The target is the catalytic subunit of bacterial molybdopterin synthase, an enzyme that helps make the molybdenum cofactor. The site spans helices, strands and loops, where nonpolar side chains lie among charged ones.

Target sequence: MLHAKIIDIEKNKIKTSEAEAFIKSSTYGASIIFTGNVRNINENKEVIGIAYDSHDELVLKSFEEIYKETTEKLKIIDKAVFIEHIKGYVGLGETSIIIAVACKHRDEAYVLSRYIIEEIKKRSPIWKKEHYKNDESEWLKGNPIKK

The starting design is a 77-residue minibinder: QSERERLRRELQRIFEEARAKARRLGLLSDELEQALENFMRKLMSEHGESIEEKVEKFRNYAKLFISLLEERRRAAQ

Predicted structure:
Amino acid sequence: MLHAKIIDIEKNKIKTSEAEAFIKSSTYGASIIFTGNVRNINENKEVIGIAYDSHDELVLKSFEEIYKETTEKLKIIDKAVFIEHIKGYVGLGETSIIIAVACKHRDEAYVLSRYIIEEIKKRSPIWKKEHYKNDESEWLKGNPIKK
Amino acid sequence: QSERERLRRELQRIFEEARAKARRLGLLSDELEQALENFMRKLMSEHGESIEEKVEKFRNYAKLFISLLEERRRAAQ
């Protein structure tokens, strides 16, 4: 059972309670909720936010392909998977991705959670631009002509 | 500068490979070419990822897009 969605930050946000409700079942003995959040430091620069963009249809296709692989390659049949990723500007400490999984036993849940995040990072066509405090972002006004 | 030039070369090579594959499959279109050009441009401006990560992303993007076009053609039959 898969839920997969791209969330336009201008219209909505990731809600952990929706992920919890989706993966809840008496048939599942283990669940894991992963959130990716914007950190304040990257490469010795102070991050103030990240702008995410994506090819929505292809991202959702990649989520579906990864989900099918968890059945076909990992042999994990009875499961629920909830995946949402933000599109737009995500501020410091805010959540950009949620991956919630539930299945029968804890070993499968860890395998499932790890596989999905690693494959999304490798394969899903999501683009990001980090915004730094007092950096090249003051330099640009879309095109570099403003300085 | 040499890293940016290396990235551009690697992404361009993948772009040409994807066009050739799409042509062989009869799926080459302005939509595909425009999408590949747009994503290549976005990866060239992306911060916080290595050249290797960007190249892998672009390769997977091209594969996904061609797969989507194949699905659409099958659905239209």

All structures and binding effects described here are computed, and none is measured.

Binder Ser45, in helix 2, only grazes target Trp127. How does mutating Ser45 to Gln alter the interaction with the target?

It leaves the predicted interaction about the same, and the mutation is not kept. Glutamine also just brushes Trp127, so its extra length seems to add nothing.

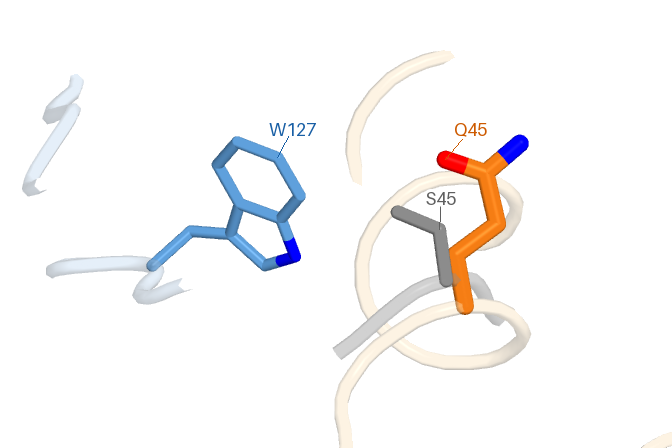
Ser45 to Gln beside target Trp127, with the old side chain gray, the new one orange and the target blue. These views use one predicted model apiece and draw its polar contacts as dashes; a bond that most other predictions lack is treated as absent in the text.

Binder Phe65, in helix 3, rests against target His55 and Leu58. Is binding preserved when Phe65 becomes Gln?

No, predicted binding is reduced, and Phe65 stays. Glutamine reaches Leu58 but not His55. A polar amide probably covers the nonpolar leucine less well than an aromatic ring does.

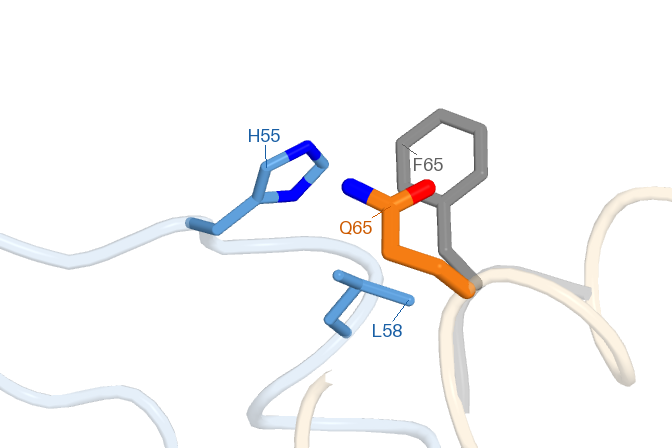
Phe65 to Gln, with target His55 and Leu58.

Does mutating binder Ser45 to Ala, at the edge of target Trp127, weaken or strengthen the association?

It does neither in the model, so the starting design stands. Alanine makes no lasting target contact, which suggests that the serine hydroxyl contributes little.

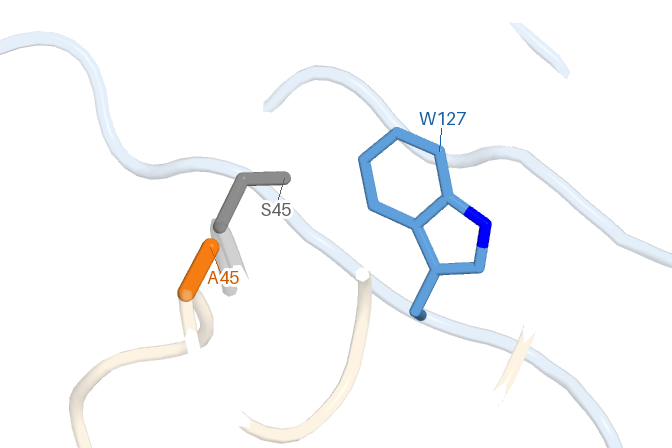
Ser45 to Ala, with target Trp127.

Would you expect Phe65 to Tyr, which adds a hydroxyl to the ring lying on target His55 and Leu58, to loosen the binder's hold?

No, the predicted hold is about unchanged, and the candidate is set aside. Like glutamine, tyrosine keeps Leu58 and loses His55. Since only glutamine does harm, the ring seems to matter more than the His55 contact.

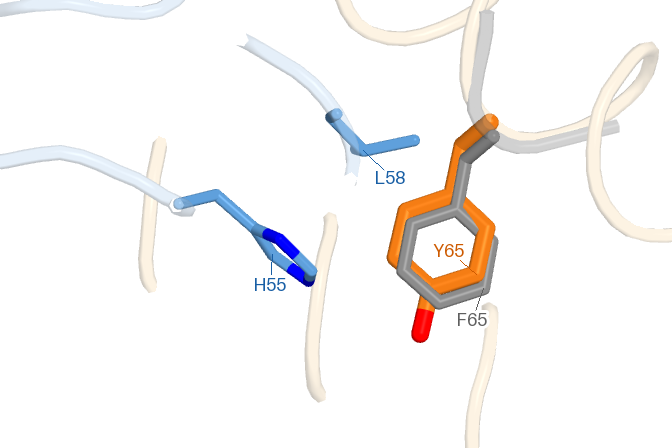
Phe65 to Tyr, with target His55 and Leu58.

Binder Leu68, in helix 3, lies against target Glu57, Leu58 and Lys61. What does Leu68 to Phe do to the interaction?

The predicted interaction is greatly enhanced, and this becomes the best design so far. Phenylalanine meets the same residues, but its broad ring probably better covers the leucine and the hydrocarbon stems of the charged side chains.

Other contacts rearrange. Binder Phe39 trades target Pro125 for His55 and Leu58, and binder Glu46 gains a hydrogen bond to the backbone of target Lys128. Binder Glu56 leaves target Lys122, and binder Lys57 loses its hydrogen bond to the backbone of target Ile126.

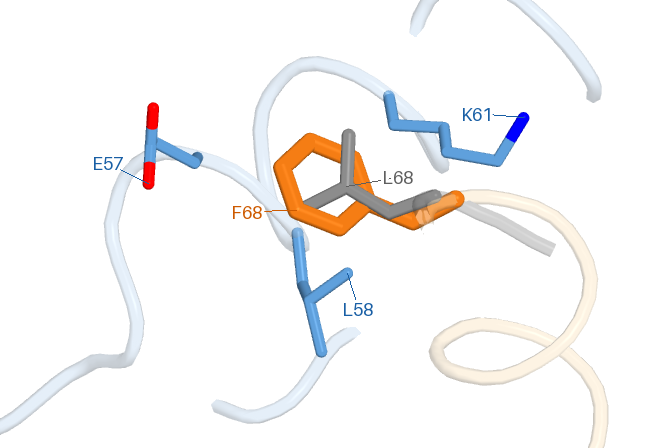
Leu68 to Phe, with target Glu57, Leu58 and Lys61.

With Phe68 carried forward, binder Phe39 in helix 2 sits against target His55, Leu58 and Trp127. Is binding preserved in the Phe39 to Leu candidate?

No, it is predicted to fall sharply, so Phe39 stays. Leucine retains only Trp127, apparently being too small to span the patch. Binder Tyr61 moves from target Arg123 and Ser124 to His55 and Leu58, and binder Lys57 regains its bond to target Ile126, without making up the loss.

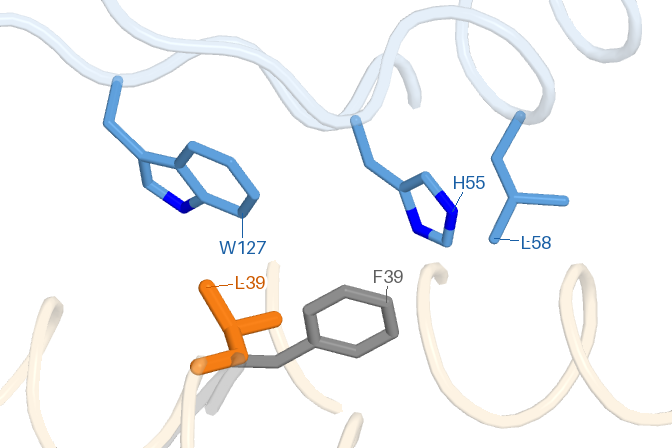
Phe39 to Leu, with target His55, Leu58 and Trp127.

Binder Lys57, in helix 3, now lightly touches target Lys121 and Lys122. Does Lys57 to Ile weaken or strengthen the association?

It weakens the modelled association greatly and is dropped. Isoleucine makes the same faint contacts, but the binder shifts: its Phe39 slips from target His55 and Leu58 to Pro125, its Phe65 picks up His55, and its Tyr61 leaves Arg123. The local contacts do not explain the loss, which may stem from that shift.

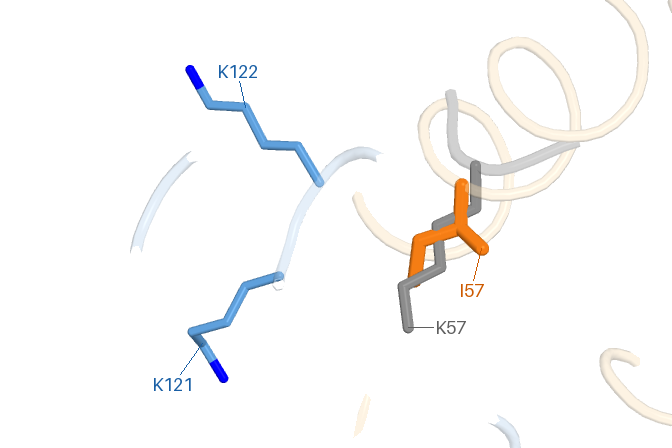
Lys57 to Ile, with target Lys121 and Lys122.

Binder Tyr61, in helix 3, lies along target Arg123, Ser124, Pro125 and Trp127. Would you expect Tyr61 to His to loosen the hold?

No, it tightens the predicted hold, and His61 joins Phe68 in the best design so far. Histidine keeps Pro125 and Trp127 and forms a hydrogen bond to the backbone of Ser124. Its compact, polar ring seems to suit this target loop.

Binder Leu43 also gains contact with target Trp127, while binder Glu46 settles against target Lys128. The backbones of binder His47 and target Lys128 become hydrogen bonded, which may contribute too.

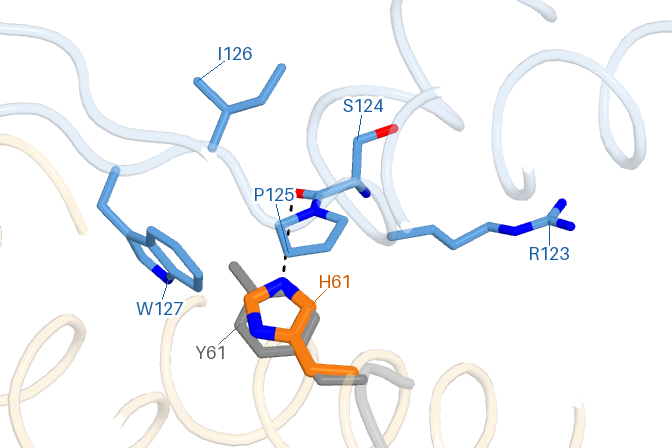
Tyr61 to His, with target Arg123 through Trp127.

Binder Leu64, in helix 3, nestles among target Leu58, Lys61, Ser62 and Pro125. How does Leu64 to Phe alter the interaction?

The predicted interaction is severely diminished, and Leu64 stays. The binder can no longer be placed reliably, so its new contacts are unknown. The rigid ring may be too bulky for this pocket.

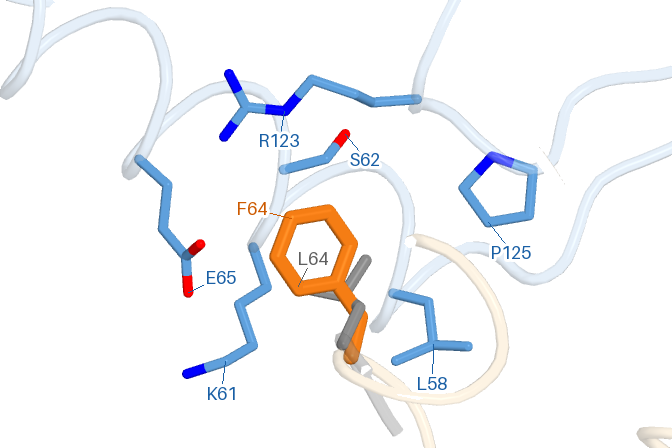
Leu64 to Phe, with target residues including Leu58, Lys61, Ser62 and Pro125.

Binder Phe39 still touches target His55, Leu58 and Trp127. Is binding preserved when Phe39 to Leu is made with binder His61 present?

No, computed binding again drops steeply, and the mutation is discarded. This time no dependable bound arrangement emerges. The need for a ring here appears to persist with either tyrosine or histidine at binder position 61.

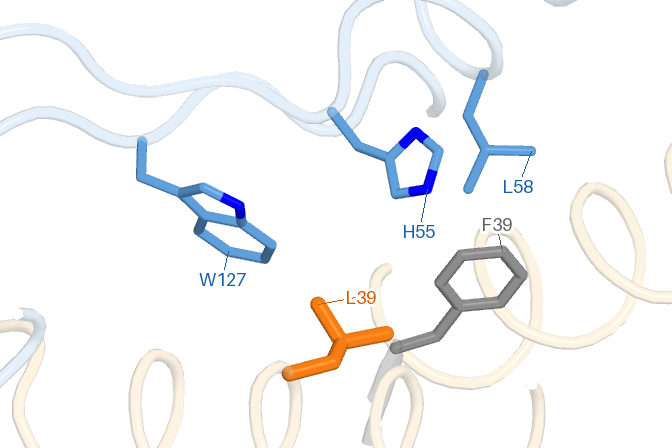
Phe39 to Leu, beside target His55, Leu58 and Trp127.

Binder Met40, in helix 2, has no consistent contact with the target. Does Met40 to Phe weaken or strengthen the association?

It is predicted to do neither, and Met40 remains. Phenylalanine also finds no steady partner, so the ring presumably lies outside the interface.

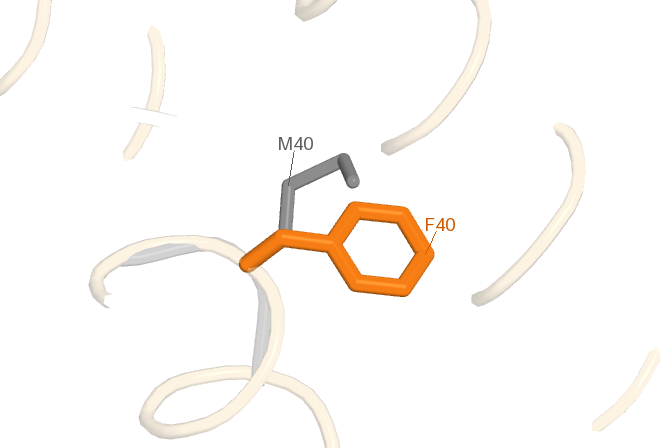
Met40 to Phe, with no target residue near enough to be drawn.

Binder Phe68 covers target Glu57, Leu58 and Lys61. Would you expect Phe68 to Asn to loosen the hold?

Yes, the modelled hold loosens greatly, and Phe68 is retained. The binder's placement is too uncertain to assign contacts. Small, polar asparagine probably lacks the nonpolar surface that leucine supplies in part and phenylalanine more fully.

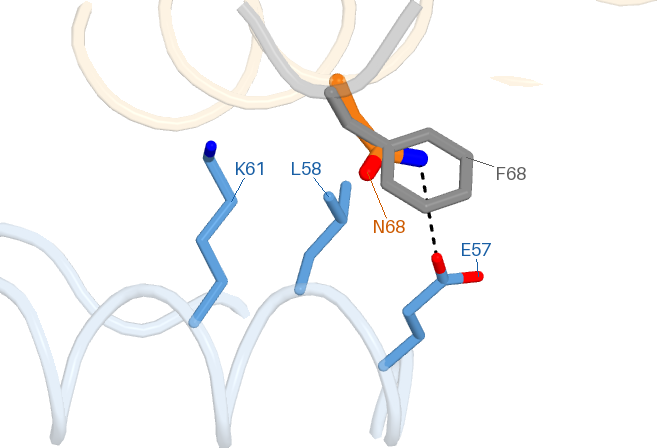
Phe68 to Asn, with target Glu57, Leu58 and Lys61.

What happens to the interaction when binder Phe39, against target His55, Leu58 and Trp127, is mutated to Arg?

It is strongly diminished in the prediction, and the candidate is dropped. No trustworthy model of the complex results. Arginine is long, but burying its charge against a largely nonpolar patch is likely to be costly.

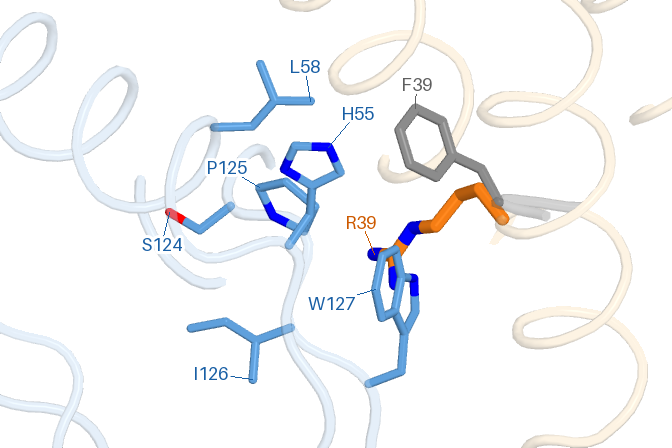
Phe39 to Arg, laid onto the earlier design's pose, with target residues including His55, Leu58 and Trp127.

In the best design so far, binder Ser45 skims target Lys129. Is binding preserved with Ser45 to Ala in this setting?

Yes, predicted binding is essentially preserved, though the mutation is not adopted. Alanine skims Lys129 too, and binder Lys57 loses contact with target Lys122 at no evident cost. Position 45 again looks peripheral.

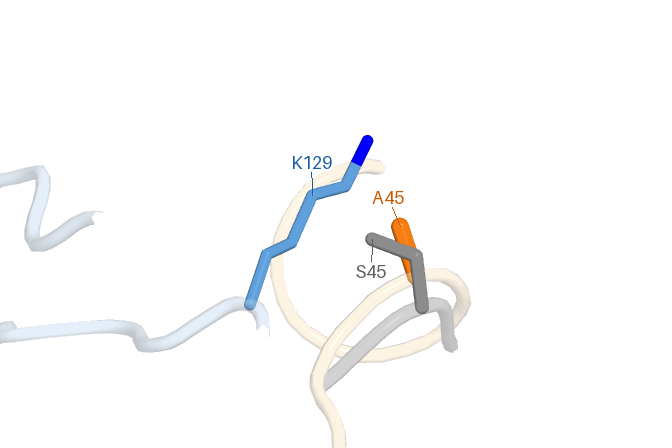
Ser45 to Ala, with target Lys129.

Phe39 to Ala leaves a methyl group where the binder meets target His55, Leu58 and Trp127. Does it weaken or strengthen the association?

It weakens the computed association drastically and is not kept. Alanine scarcely reaches even Trp127. Binder Glu46 also stops resting on target Lys128, and binder His47 loses its backbone bond to Lys128 and its contact with target Lys129. The ring may therefore both fill the patch and help seat the binder's loop.

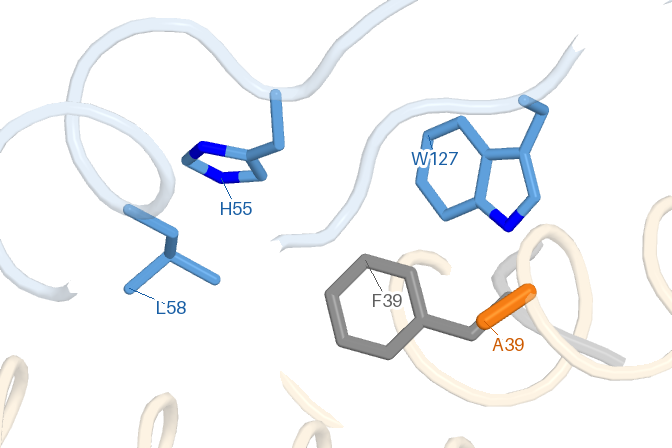
Phe39 to Ala, with target His55, Leu58 and Trp127.

Would you expect mutating binder Leu64 to Gln, amid target Leu58, Lys61, Ser62 and Pro125, to loosen the hold?

Yes, the predicted hold is far looser, so leucine stays. The model cannot settle on where the binder sits. Glutamine is close to leucine in size, which points to its polarity as a likely problem.

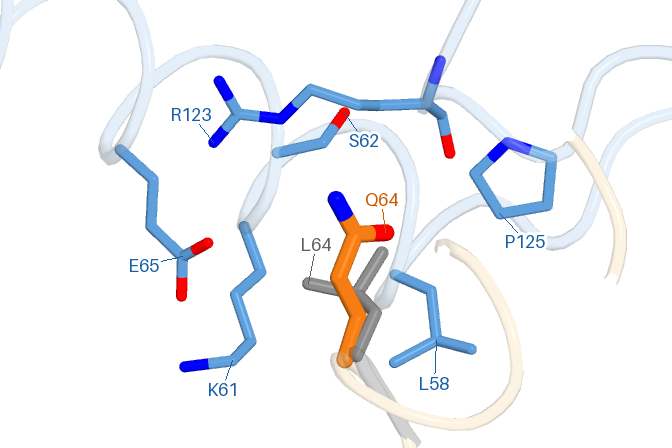
Leu64 to Gln, laid onto the earlier design's pose, with target residues including Leu58, Lys61, Ser62 and Pro125.

How does binder Leu64 to Met, among the same target residues Leu58, Lys61, Ser62 and Pro125, alter the interaction?

The modelled interaction is greatly diminished, and the candidate is discarded. Methionine keeps only Leu58 and Ser62. Binder Ser67 loses its hydrogen bond to target Lys61, and binder Lys57 lets go of target Lys122 and the Ile126 backbone. Being nonpolar is apparently not enough, and the pocket seems to favor leucine's branched shape.

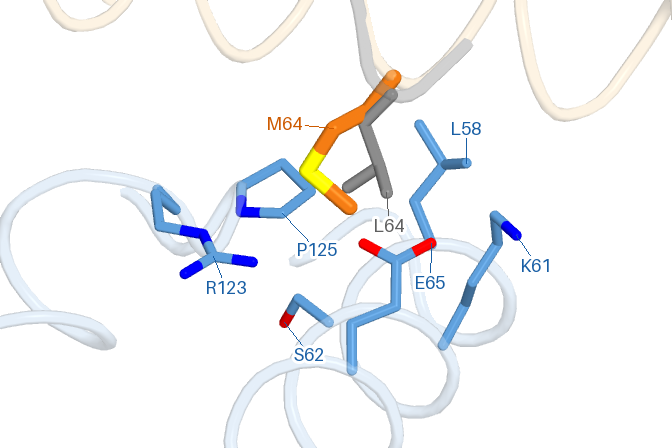
Leu64 to Met, with target residues including Leu58, Lys61, Ser62 and Pro125.

Binder His61 rests on target Pro125 and Trp127 and hydrogen bonds to the Ser124 backbone. Is binding preserved in the His61 to Ile candidate?

No, predicted binding is reduced, and His61 stays. Isoleucine keeps Pro125 and Trp127, but its side chain cannot form the hydrogen bond. Binder Glu46 and His47 also lose contacts along target Lys128 and Lys129. As histidine outdoes both tyrosine and isoleucine, its bond to Ser124 is a plausible reason.

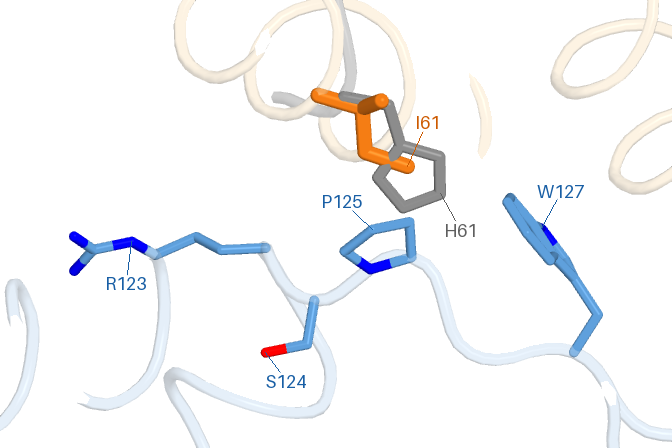
His61 to Ile, with target Arg123, Ser124, Pro125 and Trp127.

The best design overall carries Leu68 to Phe and Tyr61 to His. It is predicted to bind far better than the starting design, and its interface is modelled with confidence.

Final sequence: QSERERLRRELQRIFEEARAKARRLGLLSDELEQALENFMRKLMSEHGESIEEKVEKFRNHAKLFISFLEERRRAAQ

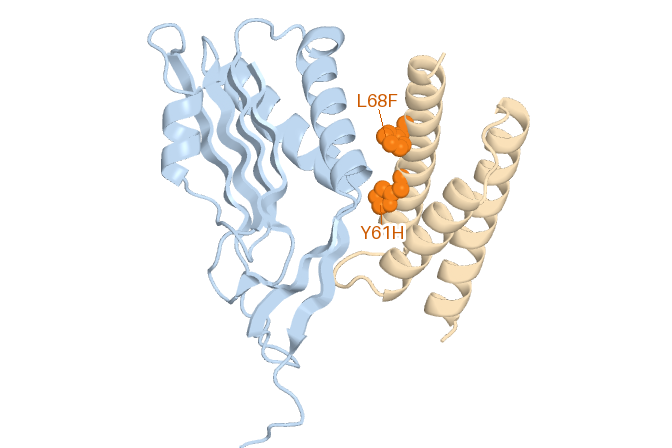
The whole final complex, with the target pale blue, the binder pale orange and the side chains that differ from the start as orange spheres.

The predictions favor a binder that surrounds target Leu58 with closely fitting nonpolar side chains. Binder Phe39 spans target His55, Leu58 and Trp127, binder Leu64 fits between the target's helix and Pro125, and binder Phe68 covers target Glu57, Leu58 and Lys61. Binder position 65 accepts either phenylalanine or tyrosine, while position 61 does best with histidine, which combines a ring with a hydrogen bond to the target's loop.

Polar contacts border this core. Binder Lys57 bonds to the backbone of target Ile126 and appears worth keeping. Binder Glu46 and His47 bond to the backbone of target Lys128, and binder Lys42 and Glu71 form salt bridges with target Asp53 and Lys61 respectively, though no candidate tests these residues directly. The mutations tried at binder positions 40 and 45 make little difference.

The predictions argue against smaller or charged side chains at binder position 39, polar amides at 64, 65 or 68, phenylalanine or methionine at 64, and isoleucine at 57 or 61.